Side-chain swaps in an antibody Fv directed at the protease Prp

The surface that the binder covers on Prp, the ribosomal processing cysteine protease of Bacillota, is made of a helical face, neighbouring strands and nearby loops, and it mixes nonpolar side chains with polar and charged ones. The binder is an antibody Fv. Every structure and every change in binding described here is a prediction, and none is a measurement.

The target sequence is: MTKVEFFQDKKSNILGYIIDGHTGYDEYGKDIVCAAVSVLAQTGVISLQRNLKLENLTCVIKDGYIQVELPKKINDDDFKNAQIVLKTVLVGIESIMESYSGYITLKYREV

The starting binder is: VH: QVQLVQSGAEVKKPGSSVKVSCKASGGFFLFSIISWVRQAPGQGLEWMGGIILVLRKPNYAQKFQGRVTITADESTSTAYMELSSLRSEDTAVYYCARQFIFPRRGSFWGQGTLVTVSS VL: DIQMTQSPSSLSASVGDRVTITCRASQSVESSLNWYQQKPGKAPKLLIYAASKLASGVPSRFSGSGSGTDFTLTISSLQPEDFATYYCQQTYGNPHTFGQGTKVEIK

The two are predicted to dock like this:
């Protein structure tokens, strides 16, 4: 079971996400879910870091774990663009869950 | 189908540098962590450092800090490890290893590159 | 540096035996521990990651257990192809240190 958690502010803007854990053993389902989640989450990091060039982005990447958080001080244009990126990752996760609901848990945390 | 092919063996003099290449195939190179591990003759494994390709962020063991540089060329799917100021104690087989953050198969290793440092 | 101590340094066992190898960290590494198998002249092969999770394509006779400082690799029924040296590695702290290795010989 892959755990996906998005961080939100009081206005439901997305401030980051954590992808944690590892799916159970299932050769066909595990492969598709693992690849899809991994590519989505890492593409989000690439877009924030390389396309938007956010300098103080918090990123932790290790075995079975991806964490990204927006910098606390961020200008309005970068924040708006980051919302597009982060919501795109969320839409992707939700789309995977439609076909593979038993492999992903999705939670939100207000911070 | 995931393969790592390293550059060939090298003989070096003390004080010189060596740059070992590690060409990856299969999977998306960008979504990899590439690690470098060496093994002196008859000895165990020693982690030297690695690079998280998504972040373009190298990380080095303190023992090698200042002597090792780990880089990657995304266009050729090739990682590099350069070790400078070589000493006889640096004689070893140097391995690159590739892993994905959500590993299906764990990690994949190159064939190793023997670097011999002799006067 | 986090030191990883393996026991025993070597062992001899018969086909079918249950073999256990231990690895002790000098401080907690939580579950950030890998086990590798290395045969002579070959690169290491990952067996176990995250202390207890079986890597893809690894036979189920291999298992890992432990957390914190004490870890065990178990081979439930030793096979002739299991002749190798086994290494633990922690990935909790820099550097990602390996244990000194355990050589398993088949009688």
């Amino acid at each position: 079971m892959t755990k996906v958690e998005f961080f939100q502010d009081k206005k439901s803007n997305i401030l980051g996400y954590i992808i944690d854990g590892h799916t159970g053993y299932d050769e066909y389902g595990k492969d598709i879910v693992c690849a899809a989640v991994s590519v989505l989450a890492q593409t989000g990091v690439i877009s924030l870091q390389r396309n938007l060039k956010l300098e103080n982005l918090t990123c932790v990447i290790k075995d079975g774990y991806i964490q990204v958080e927006l910098p606390k001080k961020i200008n309005d244009d970068d924040f708006k663009n980051a919302q597009i990126v982060l919501k795109t990752v969320l839409v992707g996760i939700e789309s995977i869950m439609e076909s593979y609901s038993g492999y992903i848990t999705l939670k939100y945390r207000e911070v | 189908q995931v393969q790592l092919v390293q550059s060939g063996a090298e003989v070096k003099k003390p004080g010189s540098s060596v740059k070992v290449s590690c060409k990856a195939s299969g999977g998306f190179f960008l979504f990899s962590i590439i690690s470098w591990v060496r093994q002196a003759p008859g000895q165990g494994l020693e982690w030297m450092g690695g690079i998280i390709l998504v972040l373009r962020k190298p990380n080095y063991a303190q023992k090698f800090q200042g002597r090792v540089t780990i880089t990657a060329d995304e266009s050729t799917s090739t990682a590099y490890m350069e070790l400078s100021s070589l000493r006889s104690e640096d004689t070893a087989v140097y391995y690159c290893a590739r892993q994905f953050i959500f590993p299906r198969r764990g990690s994949f290793w190159g064939q190793g590159t023997l670097v011999t440092v002799s006067s | 540096d986090i030191q990883m101590t393996q026991s025993p340094s070597s062992l001899s066992a018969s086909v079918g035996d249950r073999v256990t190898i231990t690895c002790r960290a000098s401080q907690s590494v939580e579950s950030s521990l890998n086990w590798y198998q290395q045969k002579p002249g070959k690169a290491p092969k990952l067996l176990i990651y995250a202390a207890s999770k079986l890597a893809s394509g690894v036979p189920s006779r291999f298992s890992g257990s432990g957390s914190g400082t004490d870890f065990t690799l178990t081979i439930s029924s030793l096979q002739p192809e299991d002749f190798a040296t086994y290494y633990c590695q922690q990935t909790y702290g820099n550097p990602h240190t390996f244990g000194q290795g355990t050589k398993v010989e088949i009688k």

Numbering runs sequentially along each chain and follows no antibody scheme. Binder residues are marked heavy or light, and unmarked residues belong to the target. Each candidate carries one or more swaps and is compared with the reference, the best design so far, which at the outset is the starting binder.

The first candidate is heavy F31E + heavy F102D. Heavy F31, in CDR-H1, lies against V39 and Q42, while heavy F102, in CDR-H3, meets I19, S38 and G64. When binding is examined, the predicted result is a loss relative to the reference. The binder cannot be placed reliably, probably because two carboxylates are costly to bury where aromatic rings covered partly nonpolar surface.

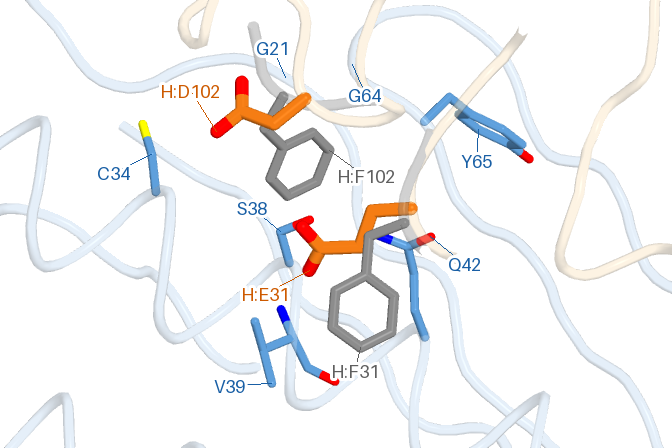
Heavy F31E + heavy F102D laid onto the reference pose near G21, C34, S38, V39, Q42, G64 and Y65, with old side chains gray, new ones orange and target residues blue. In every panel, a dashed line is a polar contact in that particular model; some don't hold up in repeat predictions, and the text doesn't count them.

Heavy L30F + heavy R56K alters a CDR-H1 leucine that touches I46 and a CDR-H2 arginine that rests against the like-charged R50. For this candidate, predicted binding strength shrinks. Its contacts are uncertain. Lysine keeps the positive charge beside R50 and phenylalanine may crowd I46, but the two effects cannot be separated.

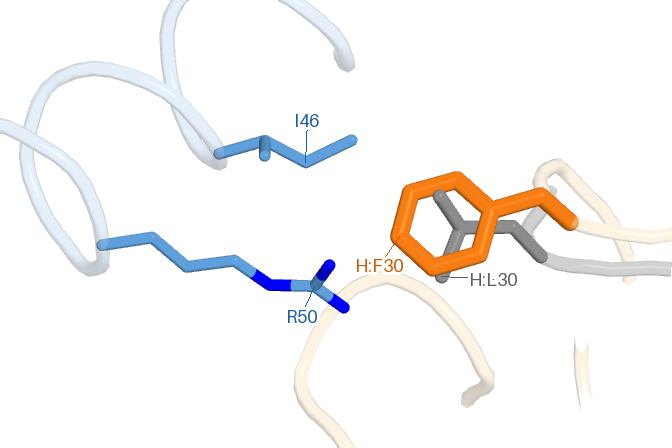
Heavy L30F beside target I46 and R50.

The binder is next changed by heavy L53Y, at a CDR-H2 residue that has a backbone hydrogen bond with R50. What follows is a predicted impairment of binding, with no dependable geometry for the complex. Such a bond need not depend on leucine, so the larger ring may act by disturbing the loop.

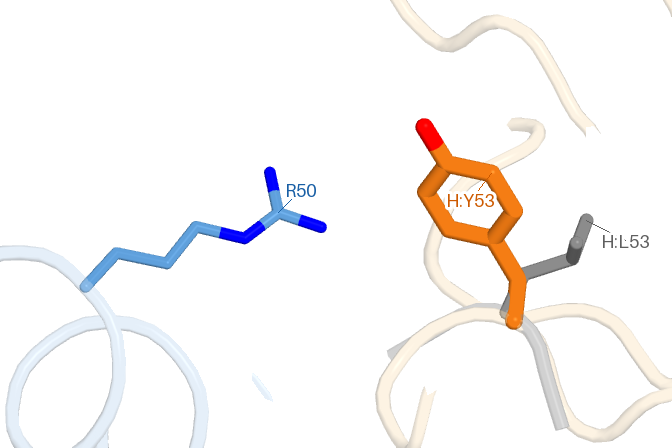
Heavy L53Y beside target R50.

Light K53D reverses the charge of a CDR-L2 residue that lies against H22. The modelled complex is likely looser than with the reference. No clear arrangement emerges, though a short, acidic side chain plausibly suits this target loop poorly, since the loop already carries D26 and E27.

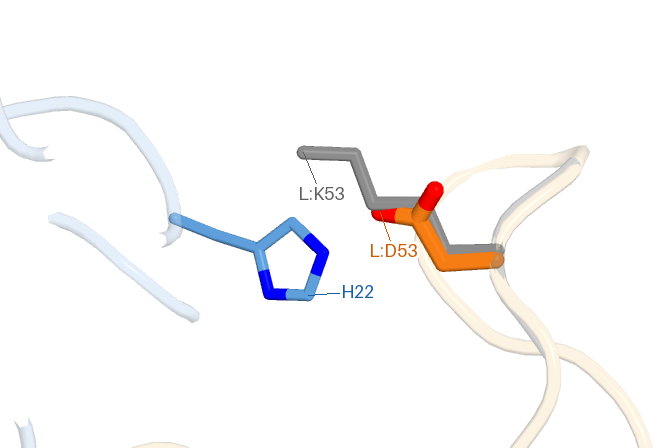
Light K53D laid onto the reference pose beside target H22.

Heavy L55Y + heavy R56N + heavy I101F spans two binder loops. Heavy L55 touches C59 and I61, heavy R56 touches R50, and heavy I101 sits against I61 and I66 while bonding to G64 backbone to backbone. Here the computed result for binding is a loss against the reference. The new contacts are unresolved, but two aromatic rings may be too bulky for the strand surface around I61, whatever relief comes from removing a charge near R50.

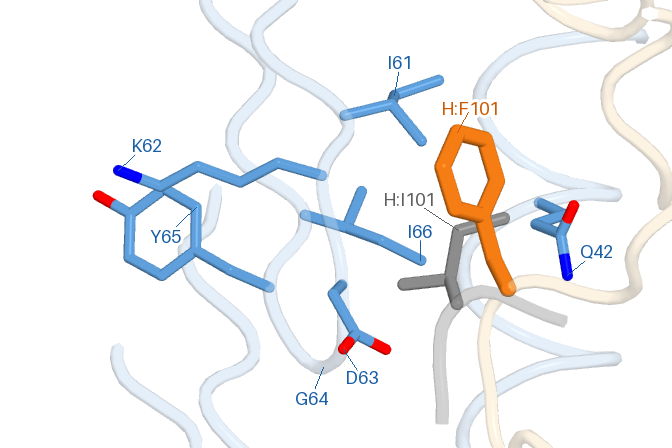
Heavy I101F among target Q42 and residues I61 to I66.

Heavy F102L puts an aliphatic side chain in place of the ring that meets I19, S38 and G64. The predicted strength of binding grows, and this candidate becomes the reference. Heavy L102 lies against G21, C34, S38 and G64 and gains a backbone hydrogen bond with S38. A smaller residue that is still nonpolar seems to let the loop settle better against the helix.

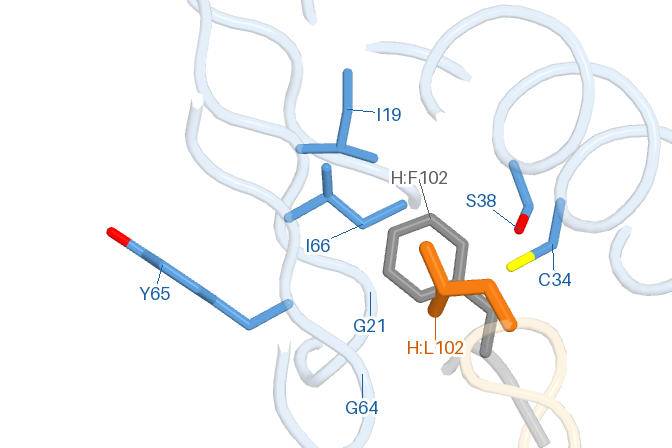
Heavy F102L among target I19, G21, C34, S38, G64, Y65 and I66.

The binder is then changed by heavy Q99L, at a CDR-H3 glutamine that only grazes D63 in the reference. The expected consequence is impaired binding. Leucine makes fuller contact with D63, but it offers the carboxylate no hydrogen bond, so the closer fit need not be a benefit.

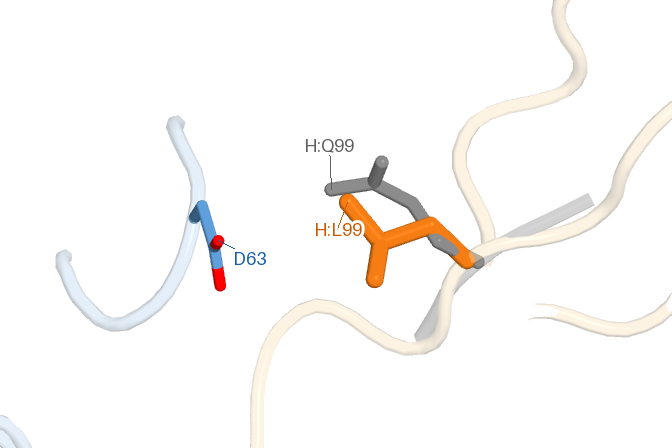
Heavy Q99L beside target D63.

In heavy L53W + heavy V54M + light K53H, both original heavy residues have backbone hydrogen bonds with R50. Heavy V54 also touches Q42, V45 and I61, and light K53 now bonds to the backbone of H22. The complex bearing these swaps is predicted to be far looser than with the reference. It has no trustworthy structure. Added bulk in CDR-H2 is a plausible cause, although loss of the lysine may contribute.

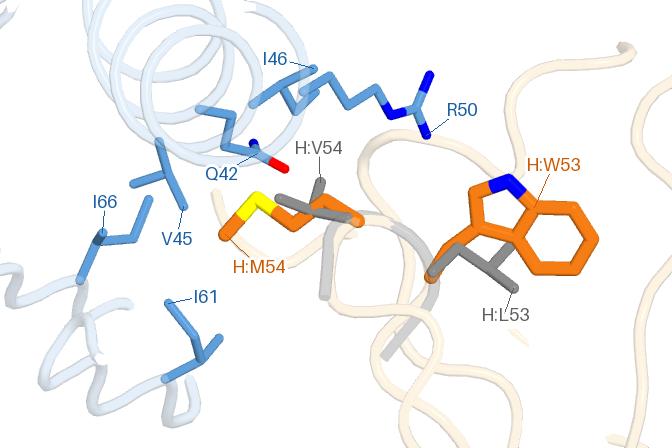
Heavy L53W + heavy V54M near target Q42, V45, I46, R50, I61 and I66.

Heavy V54A + heavy P103L trims the valine that meets Q42, V45 and I61 and replaces a CDR-H3 proline resting on C34 and A35. The predicted result for binding is a gain over the reference, and both swaps are carried forward. Heavy A54 touches I46 and keeps its bond with R50, while heavy L103 touches A35 and has a backbone hydrogen bond with Y25. Their neighbours shift as well. Heavy F31 reaches I46 and bonds with Q42, heavy I101 trades its bond with G64 for one with S38, and heavy L102 loses its C34 contact and its S38 bond. The binder appears to reseat along the helix, and neither swap can be credited alone.

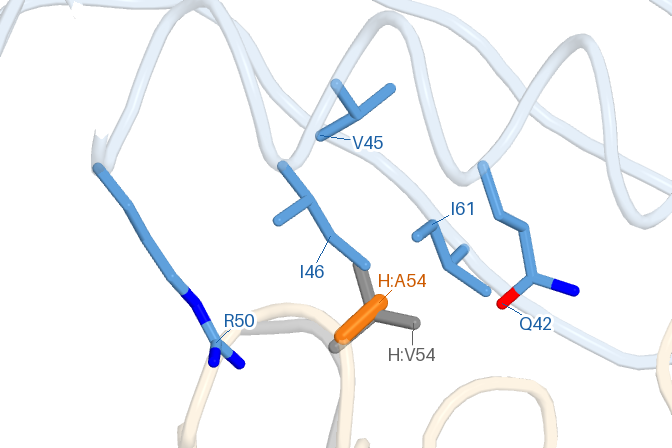
Heavy V54A among target Q42, V45, I46, R50 and I61.

Heavy F31Q + heavy R104D + heavy R105F removes the ring that covers V39, Q42 and I46, together with two CDR-H3 arginines, the first lying against Y25 and the second just brushing it. Predicted binding strength shrinks sharply, and the position of the binder is left undefined. Lost nonpolar cover on the helix could be responsible, as could a more negative loop near E27 and D31.

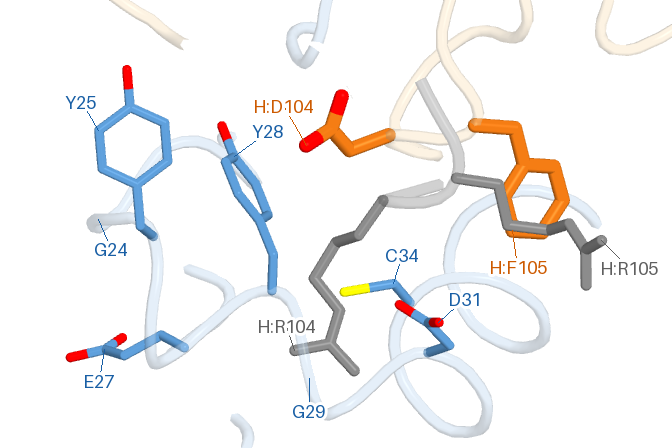
Heavy R104D + heavy R105F near target G24, Y25, E27, Y28, G29, D31 and C34.

Heavy Q99L is applied to the present reference, where the glutamine still scarcely reaches D63. What follows for modelled binding is no appreciable net effect, and the reference stands. Leucine again lies against D63, so this contact does not explain why the earlier penalty is absent.

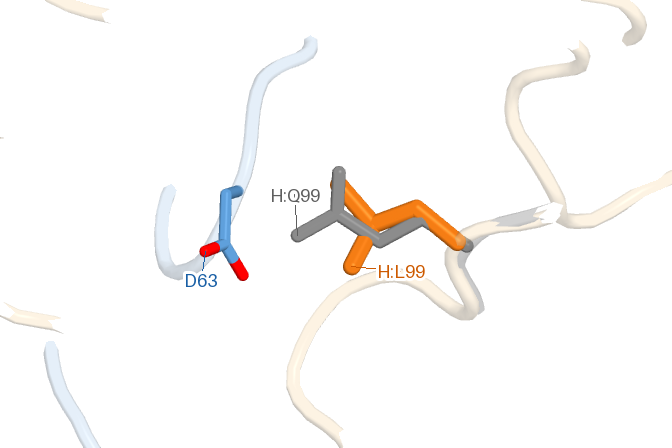
Heavy Q99L and the neighbouring target D63.

Heavy L55F + light A50R enlarges both the leucine on C59 and I61 and a CDR-L2 alanine in marginal contact with H22. The computed complex is likely far looser than with the reference, and its contacts cannot be assigned. As with tyrosine earlier, a ring may fit heavy position 55 badly, but an arginine crowding H22 is also possible.

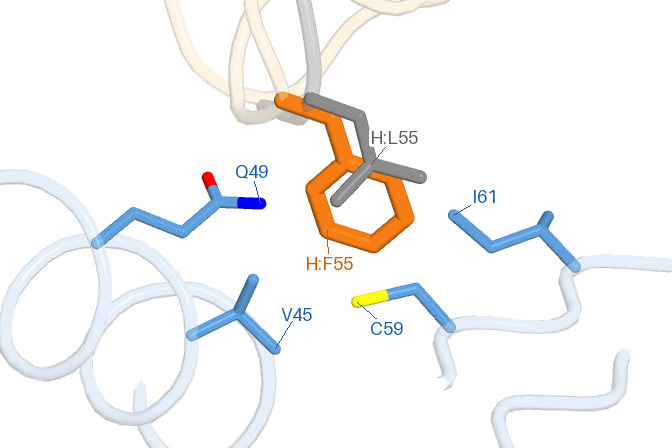
Heavy L55F among target V45, Q49, C59 and I61.

Heavy Q99L + heavy R104H + light E30R changes the glutamine that grazes D63, the arginine on Y25 and a CDR-L1 glutamate with no lasting target contact. Examined for binding, this candidate shows a predicted gain and becomes the reference. Heavy L99 lies against D63, heavy H104 just reaches it, light R30 makes no stable contact, and heavy F100 newly meets A35. CDR-H3 may be repacking, and light R30 might attract the acidic loops from a distance. Since heavy Q99L alone made little difference, the gain probably needs at least one of its companions.

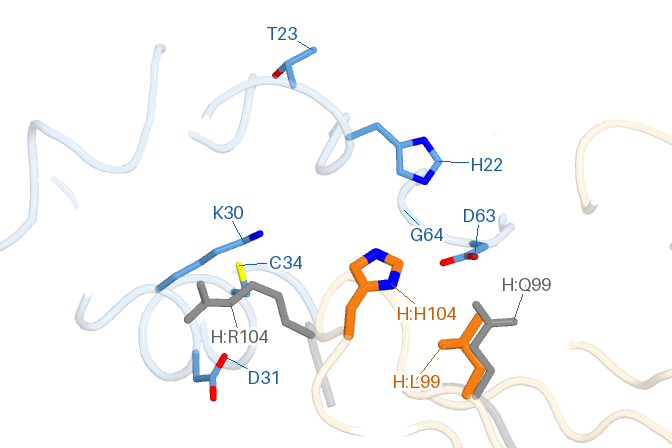
Heavy Q99L + heavy R104H near target H22, T23, K30, D31, C34, D63 and G64.

Heavy L55A cuts the side chain on C59 and I61 back to a methyl group. The expected strength of binding shrinks greatly, and no credible placement remains. This single swap suggests that the leucine is a nonpolar anchor on the strand, which alanine is too short to provide.

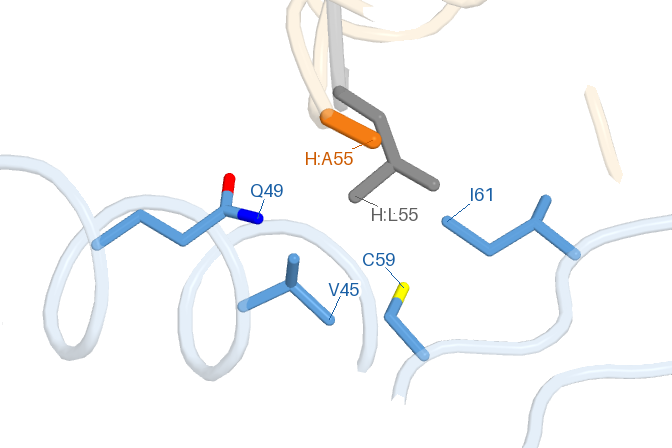
Heavy L55A among target V45, Q49, C59 and I61.

The binder is changed by heavy L30R, at the leucine that touches I46. What follows is a severe impairment of predicted binding. Heavy R30 still meets I46 but brings its charge close to R50, and both the bond between heavy L53 and R50 and the contact of heavy F100 with A35 disappear. Repulsion probably unsettles the interface well beyond the swap.

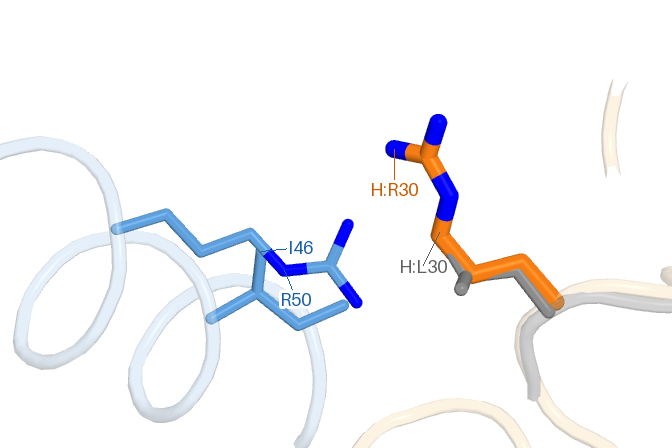
Heavy L30R beside target I46 and R50.

Light G93S + light H96D alters two CDR-L3 residues, neither in sustained contact with the target. The modelled complex is likely tighter than with the reference, and both swaps are kept. The new residues also stay off the target, yet light N34 gains a hydrogen bond to D63, light A50 settles against H22 and light K53 against D26. An indirect shift of the light chain is plausible, though the contacts do not show how it arises.

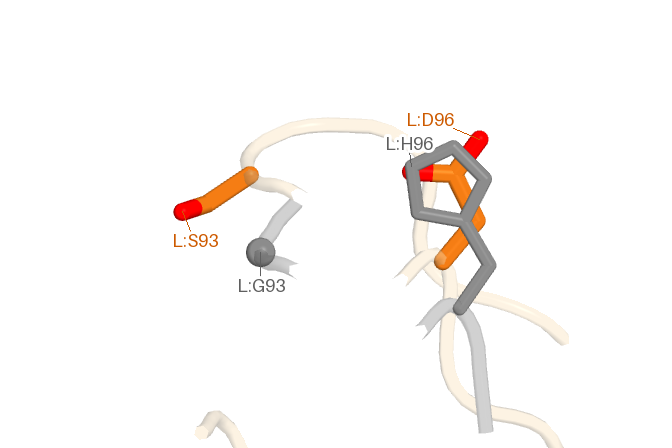
Light G93S + light H96D, with no target residue near enough to be drawn.

This candidate is the best overall and is predicted to bind far better than the starting binder, with a confidently modelled interface. It carries heavy V54A + heavy Q99L + heavy F102L + heavy P103L + heavy R104H + light E30R + light G93S + light H96D.

Its sequence is: VH: QVQLVQSGAEVKKPGSSVKVSCKASGGFFLFSIISWVRQAPGQGLEWMGGIILALRKPNYAQKFQGRVTITADESTSTAYMELSSLRSEDTAVYYCARLFILLHRGSFWGQGTLVTVSS VL: DIQMTQSPSSLSASVGDRVTITCRASQSVRSSLNWYQQKPGKAPKLLIYAASKLASGVPSRFSGSGSGTDFTLTISSLQPEDFATYYCQQTYSNPDTFGQGTKVEIK

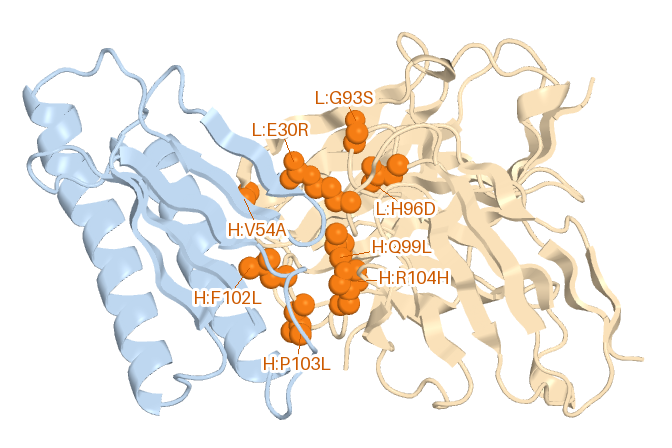
The whole final complex, with the target pale blue, the binder pale orange and the side chains that differ from the start as orange spheres.

Against Prp, the predictions favor a nonpolar centre built from side chains of closely matched size. Heavy L30 and heavy F31 cover the helix between V39 and I46, heavy I52, heavy L55 and heavy I101 cover the strands around I61, and heavy F100, heavy L102 and heavy L103 lie around A35 and S38. Single swaps support leucine at heavy positions 30, 53, 55 and 102, whereas the evidence for heavy A54 and heavy L103 is joint.

Around that centre, the predictions favor polar partners. R50 takes backbone hydrogen bonds from CDR-H2 and a salt bridge from framework heavy E74, D31 pairs with heavy R105, D26 pairs with light K53, and D63 bonds with heavy H104, light N34 and light T91. They disfavor added positive charge beside R50, an acid at light position 53 and truncation of heavy L55. Mostly on the evidence of combined swaps, they also disfavor aromatic bulk in CDR-H2 and polar or acidic replacements at heavy positions 31 and 102.